# Substitutions in a nanobody against a YdhG-like protein

The target was a YdhG-like domain-containing protein from a Bacteroidales bacterium.

Target sequence: MYNKSKEVDIYINSFDGDVKAKLIEIRELIIENAPLSNECISYQMPTYKGNGPIVYFGGFKNHVSLFPTSNGIEAFEEELKEYKHSKGTVQFPVSKPLPIDLIKRIVLFRVKEDLEKGALNCYSKKKKLQ

Starting nanobody, numbered sequentially along the chain: EVQLVESGGGLVQPGGSLRLSCAASGRTSDLWVEGWFRQAPGQEREFVALIFVKNGWIDYSDSAKGRFTISRDNAKNTVYLQMNSLKPEDTGVYFCAAVLTSTGYEAYWGQGTQVTVSS

Every structure and outcome here is a computed prediction, and none was measured in the laboratory.

## Beside the target's Lys112 and Leu36

Trial 1, Leu50Glu + Leu100Ile, scored far below the starting design, the first incumbent. The binder's Leu50, in CDR2, had packed against the target's Lys112, while Leu100, in CDR3, only grazed the target's Leu36. The variant could not be placed reliably on the target. Glutamate might seem a natural partner for lysine, but much of a lysine side chain is hydrocarbon, which leucine may cover better. Neither substitution could be blamed alone.

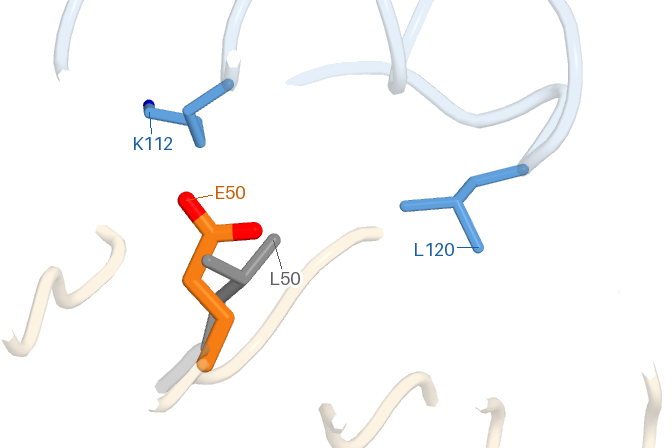
Leu50Glu near the target's Lys112 and Leu120, laid onto the earlier design's pose, with the old side chain gray, the new one orange and target residues blue. Dashes in these pictures mark polar contacts in a single prediction; only those that persist from model to model count as bonds in the text.

## CDR3 and the target surface around Leu115

In trial 2, Tyr105Asn sent computed binding sharply down. The binder's Tyr105, in CDR3, had rested against the target's Leu36, Gly50, Leu115 and Ala119 and hydrogen-bonded to its Asp114. With asparagine, no dependable binding geometry emerged. In this design, the shorter side chain may have left those contacts unreplaced.

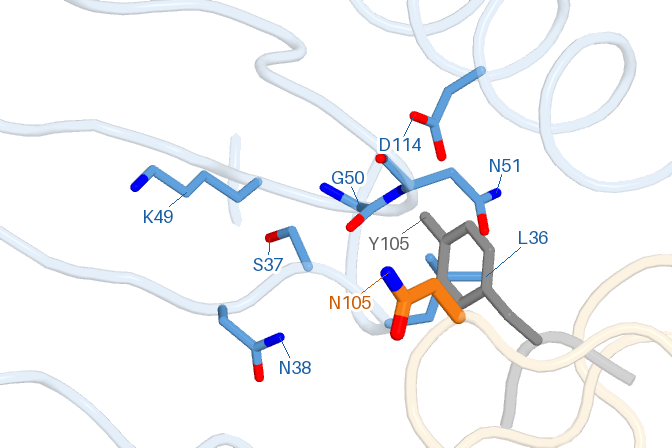
Tyr105Asn with the target's Leu36, Gly50 and Asp114.

Trial 3, Tyr105Arg, scored below the incumbent, though by a smaller margin. Arginine is long and could in principle pair with the target's Asp114, but the complex was too uncertain to show such a salt bridge. A complementary charge nearby was not enough to improve on tyrosine.

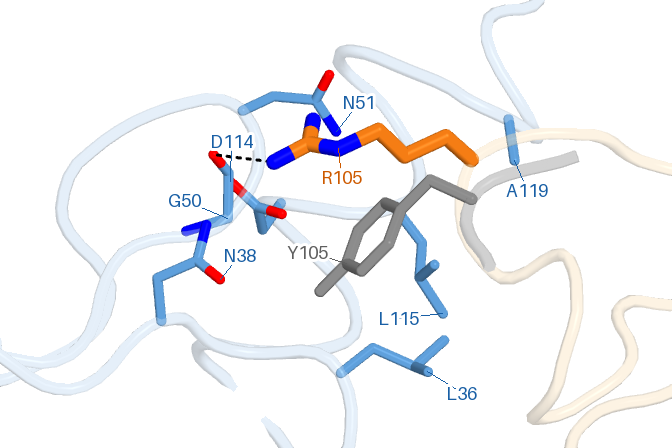
Tyr105Arg with the target's Leu36, Asp114, Leu115 and Ala119.

Tyr105Ser + Glu106Gly, in trial 4, was predicted to destabilize the complex greatly. Serine removed the ring, and glycine removed a neighboring CDR3 side chain that had just brushed the target's Ala119. The variant's position on the target was unresolved. Lost packing or a more flexible loop could each have contributed.

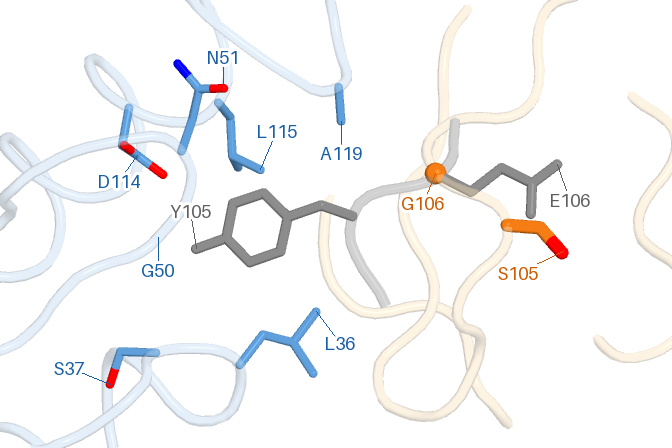
Tyr105Ser + Glu106Gly, laid onto the earlier design's pose, near the target's Leu36, Asp114, Leu115 and Ala119.

With Ala107Gln in trial 5, computed binding fell a long way. The binder's Ala107, also in CDR3, had packed against Ala119 in a target loop, and the glutamine variant had no trustworthy fit. Two alanines in contact bring their backbones close together, so there was probably little room for a longer side chain.

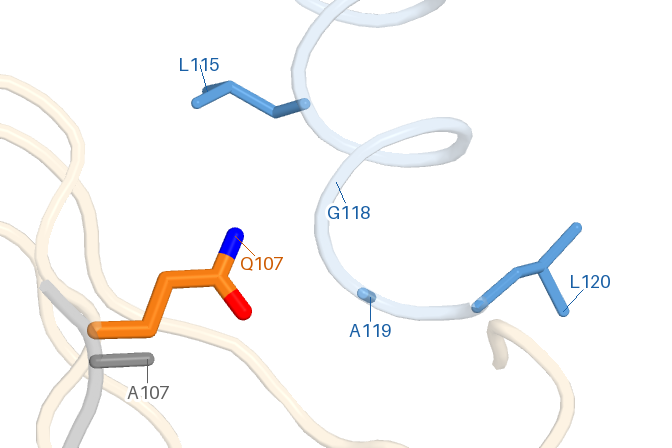
Ala107Gln with the target's Leu115, Gly118, Ala119 and Leu120.

## CDR1 and CDR2 along the target's helices

Trial 6 combined Trp32Gly + Asp59Ser and scored far below the incumbent. The binder's Trp32, in CDR1, had covered a hydrophobic patch formed by the target's Pro35, Leu36, Val111 and Leu115. Asp59, in CDR2, had made a salt bridge with the target's Lys112. Glycine offers no side chain for packing and serine no charge, and the binding mode became uncertain. Either loss could have been costly.

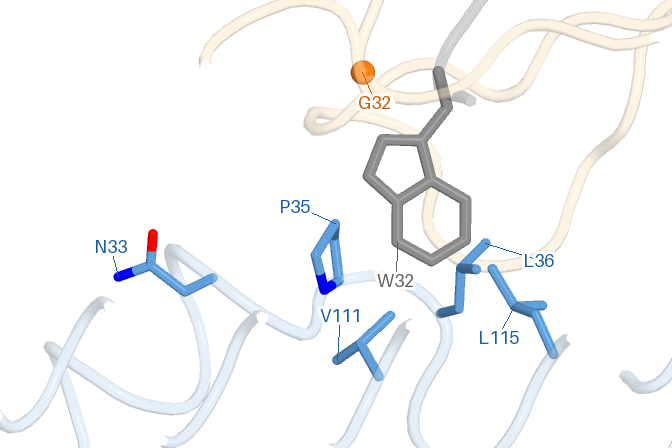
Trp32Gly with the target's Pro35, Leu36, Val111 and Leu115.

Trial 7, Asn55Gln, scored far above the incumbent and replaced it. The binder's Asn55, in CDR2, had packed only against the target's Lys104. Glutamine kept that contact, added packing against the target's Leu108 and hydrogen-bonded to its Asn33. It carries the same amide on a chain one carbon longer, and that reach probably let it bridge two helices. Elsewhere, the binder's Tyr105 lost its hydrogen bond to the target's Asp114.

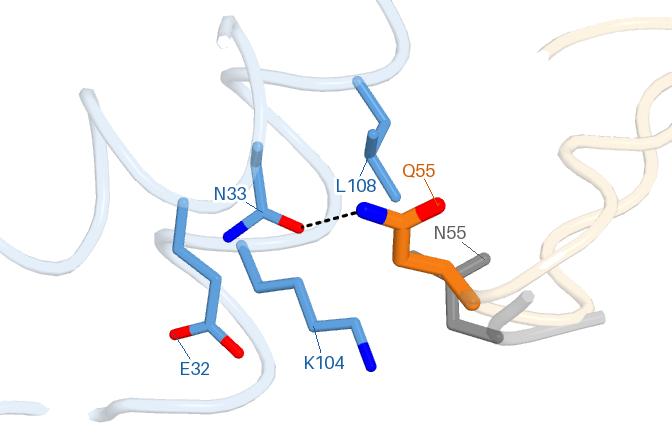
Asn55Gln with the target's Glu32, Asn33, Lys104 and Leu108.

## CDR3 and the target's Ala119–Leu120 loop

In trial 8, Tyr105Asp raised computed binding, and the design carrying Gln55 and Asp105 became the incumbent. The tyrosine had still packed against the target's Leu36, Gly50 and Leu115, whereas aspartate merely skimmed its Ala119. The binder's framework Trp109 also lost its packing against the target's Leu120.

These contacts did not explain the gain. Asparagine, arginine and serine had been tried before Gln55 arrived, while the tyrosine still had its hydrogen bond, so the difference might reflect that background or aspartate's negative charge. The ring, at any rate, was not indispensable.

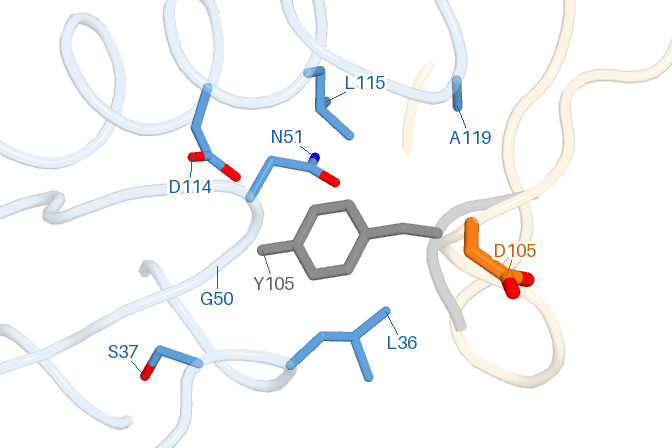
Tyr105Asp with the target's Leu36, Gly50, Leu115 and Ala119.

Trial 9, Ala97His + Ala107Met, was predicted to destabilize the complex severely. The binder's Ala97, at the base of CDR3, had lain at the edge of contact with the target's Leu120, and Ala107 had packed on its Ala119. With both enlarged, no clear arrangement was found. Crowding against the target loop was plausible, as with Gln107, although histidine could also have disturbed the nanobody itself.

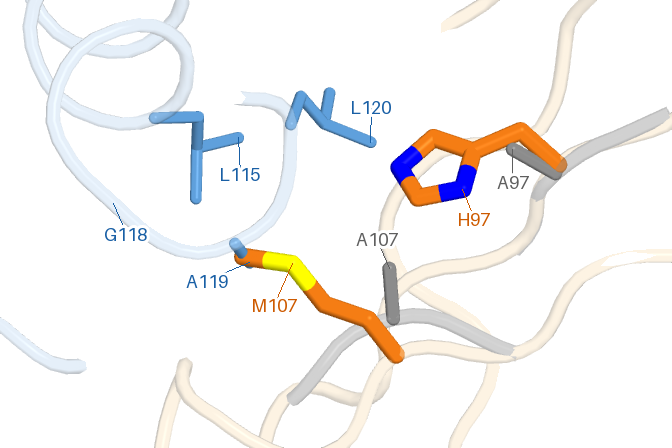
Ala97His + Ala107Met, laid onto the earlier design's pose, near the target's Leu115, Ala119 and Leu120.

## Side chains facing Leu108, Leu36 and Ala119 of the target

Phe52Tyr, in trial 10, scored far below the incumbent. The binder's Phe52, in CDR2, had packed against Leu108, Val111 and Lys112 on a target helix. Adding just a hydroxyl left the complex poorly defined. This suggested a snug, nonpolar site with no space or hydrogen-bond partner for the extra group.

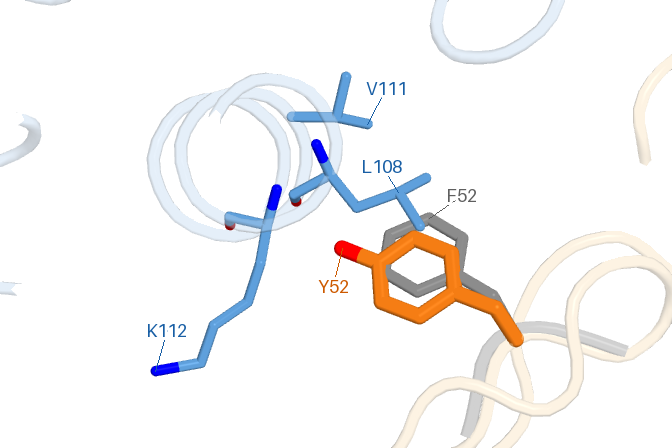
Phe52Tyr, laid onto the earlier design's pose, near the target's Leu108, Val111 and Lys112.

Computed binding dropped steeply in trial 11, with Glu106Ala. Both the old and new CDR3 side chains made only glancing contact with the target's Ala119, and the binder's Trp109 even regained its packing against the target's Leu120. The contacts gave no reason for the drop. Glutamate may have mattered through its charge or its influence on loop shape, which could also have played a part when it became glycine in trial 4.

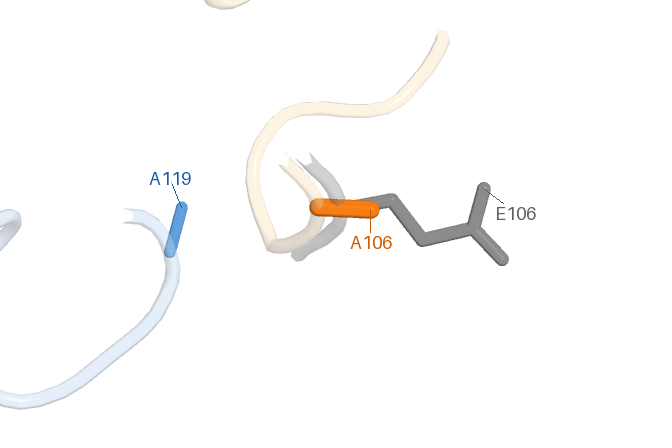
Glu106Ala beside the target's Ala119.

Trial 12, Gln55His, was predicted to destabilize the complex by a wide margin. The binder's Gln55 had hydrogen-bonded to the target's Asn33 while packing against its Lys104 and Leu108. The histidine variant could not be positioned with confidence. Histidine can form hydrogen bonds too, but its rigid ring, like the shorter asparagine, probably could not put a polar group where glutamine did.

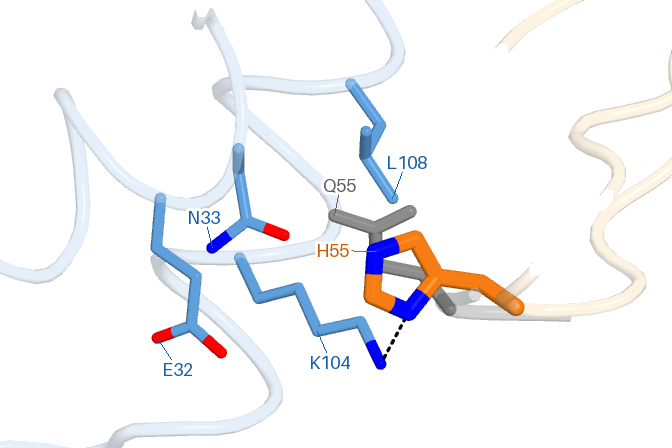
Gln55His with the target's Asn33, Lys104 and Leu108.

In trial 13, Thr101Glu + Gly104Arg scored far below the incumbent. Both CDR3 residues had been marginal contacts: Thr101 with the target's Leu36, and Gly104 with its Leu36, Leu115 and Ala119. The variant had no reliable placement. Two charges beside a nonpolar surface may have been unfavorable, or the loop may have needed glycine's flexibility. The trial did not separate these possibilities.

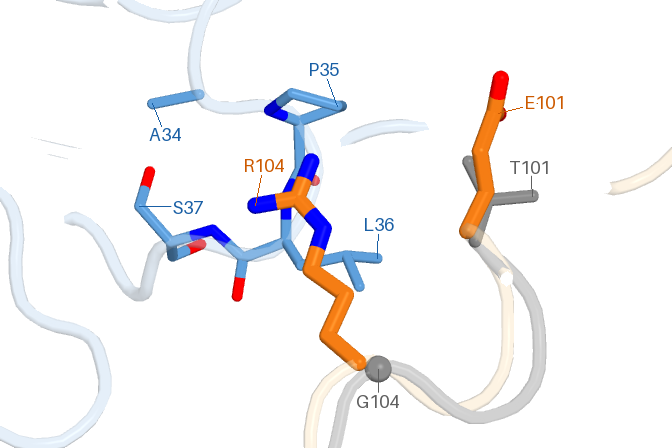
Thr101Glu + Gly104Arg, laid onto the earlier design's pose, near the target's Ala34, Pro35, Leu36 and Ser37.

Trial 14 paired Phe52Trp + Leu100Ile, and computed binding went far down. A larger ring replaced the phenylalanine that had fitted against the target's Leu108, Val111 and Lys112, while isoleucine altered a faint CDR3 contact with its Leu36. The geometry was again uncertain. Together with Phe52Tyr, this was consistent with limited room at position 52. However, Leu100Ile had also been present in trial 1 and was never tested alone.

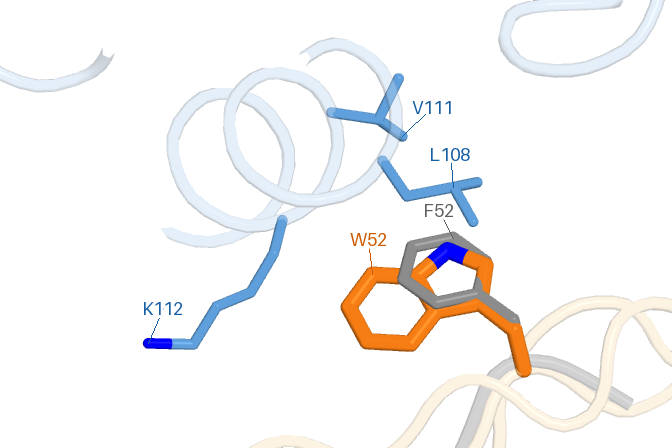
Phe52Trp, laid onto the earlier design's pose, near the target's Leu108, Val111 and Lys112.

Ala107Ile, in trial 15, was predicted to destabilize the complex heavily. The close packing of the binder's alanine against the target's Ala119 gave way to an ill-defined interface. Since nonpolar isoleucine fared as poorly as polar glutamine, size was a likelier obstacle than polarity.

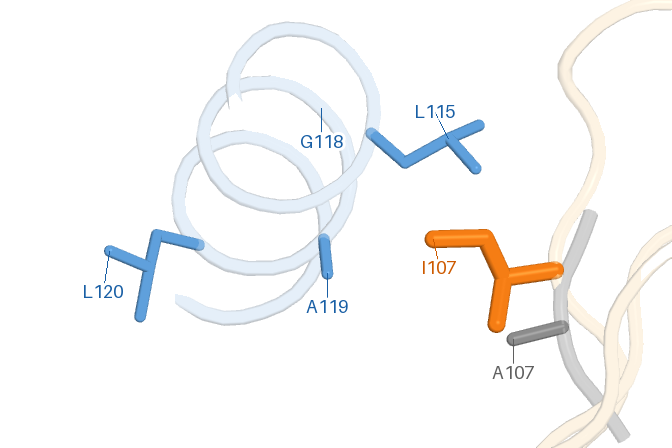
Ala107Ile with the target's Leu115, Gly118, Ala119 and Leu120.

## Aromatic contacts and the target's Pro35–Leu36 loop

Trial 16, Trp57Phe + Thr101Ile, scored above the incumbent and took its place. In the binder's CDR2, Phe57 packed against the same target residues as tryptophan had: Arg105, Leu108 and Phe109. In CDR3, Ile101 packed against the target's Pro35 and Leu36, where threonine had scarcely reached Leu36. Meanwhile, the binder's Trp32 gave up its contact with Pro35. A larger nonpolar side chain at 101 plausibly suited this hydrophobic loop, but the gain belonged to the pair, since neither substitution was isolated.

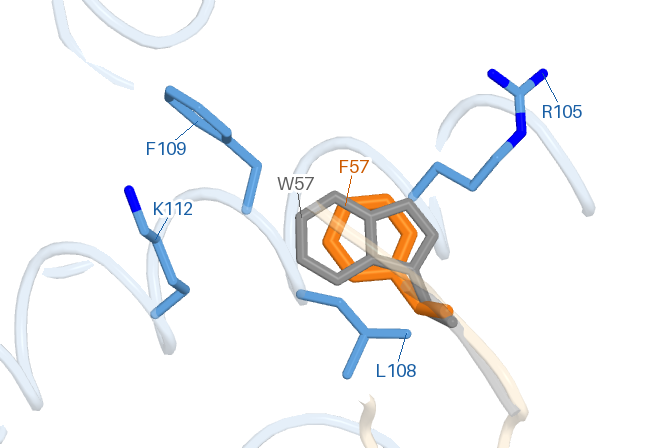
Trp57Phe with the target's Arg105, Leu108, Phe109 and Lys112.

In trial 17, Trp32Phe lowered computed binding. The binder's tryptophan had packed against the target's Leu36, Val111 and Leu115. Phenylalanine kept the first two and picked up Pro35, but lost Leu115, and the binder's Ile101 no longer packed on Pro35. The smaller ring seemed to duplicate a contact already supplied while giving up part of the helix.

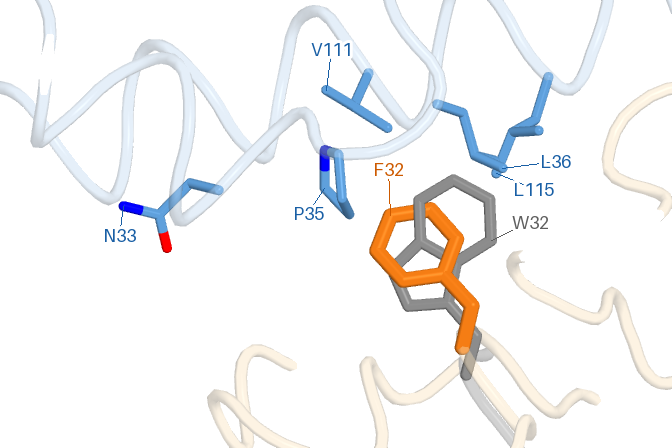
Trp32Phe with the target's Pro35, Leu36, Val111 and Leu115.

## What this target wants from a binder

The best design was the incumbent from trial 16, carrying Asn55Gln + Trp57Phe + Thr101Ile + Tyr105Asp. It scored far above the starting nanobody, and its interface was predicted with confidence.

Final sequence: EVQLVESGGGLVQPGGSLRLSCAASGRTSDLWVEGWFRQAPGQEREFVALIFVKQGFIDYSDSAKGRFTISRDNAKNTVYLQMNSLKPEDTGVYFCAAVLISTGDEAYWGQGTQVTVSS

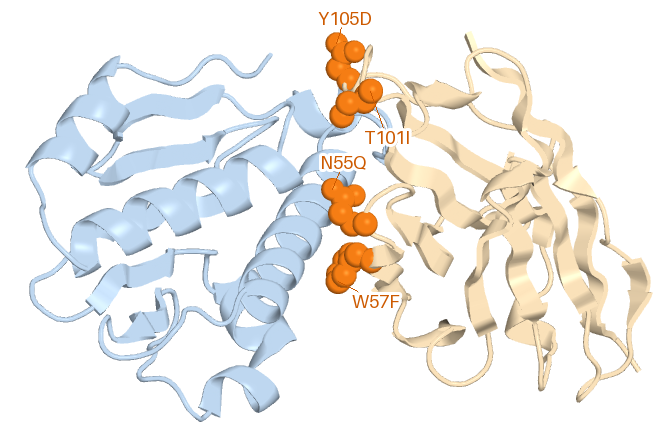
The whole final complex, with the target pale blue, the binder pale orange and side chains that differ from the start as orange spheres.

The predictions favored closely fitted nonpolar side chains over the target's helical face from Arg105 to Leu115 and the neighboring Pro35–Leu36 loop. On the binder, that meant tryptophan at 32, phenylalanine at 52 and an aromatic ring at 57, with Phe57 favored in combination with Ile101. Glutamine at 55 supplied the reach for a hydrogen bond to the target's Asn33.

The target's Lys112 was held by a salt bridge from the binder's Asp59 and packing from Phe47, Leu50 and Phe52. The target loop from Ala119 to Tyr123 met the binder's Ala107, Val99, Phe37 and Glu44. These contacts were retained, but most were never tested individually. In CDR3, the predictions also favored keeping Glu106 and, with Gln55 present, placing aspartate at 105, although contacts explained neither preference.

On the binder, they argued against anything bulkier than alanine at 107, a larger or more polar ring at 52, a smaller side chain at 32, histidine at 55, and the charged pair Glu101 and Arg104.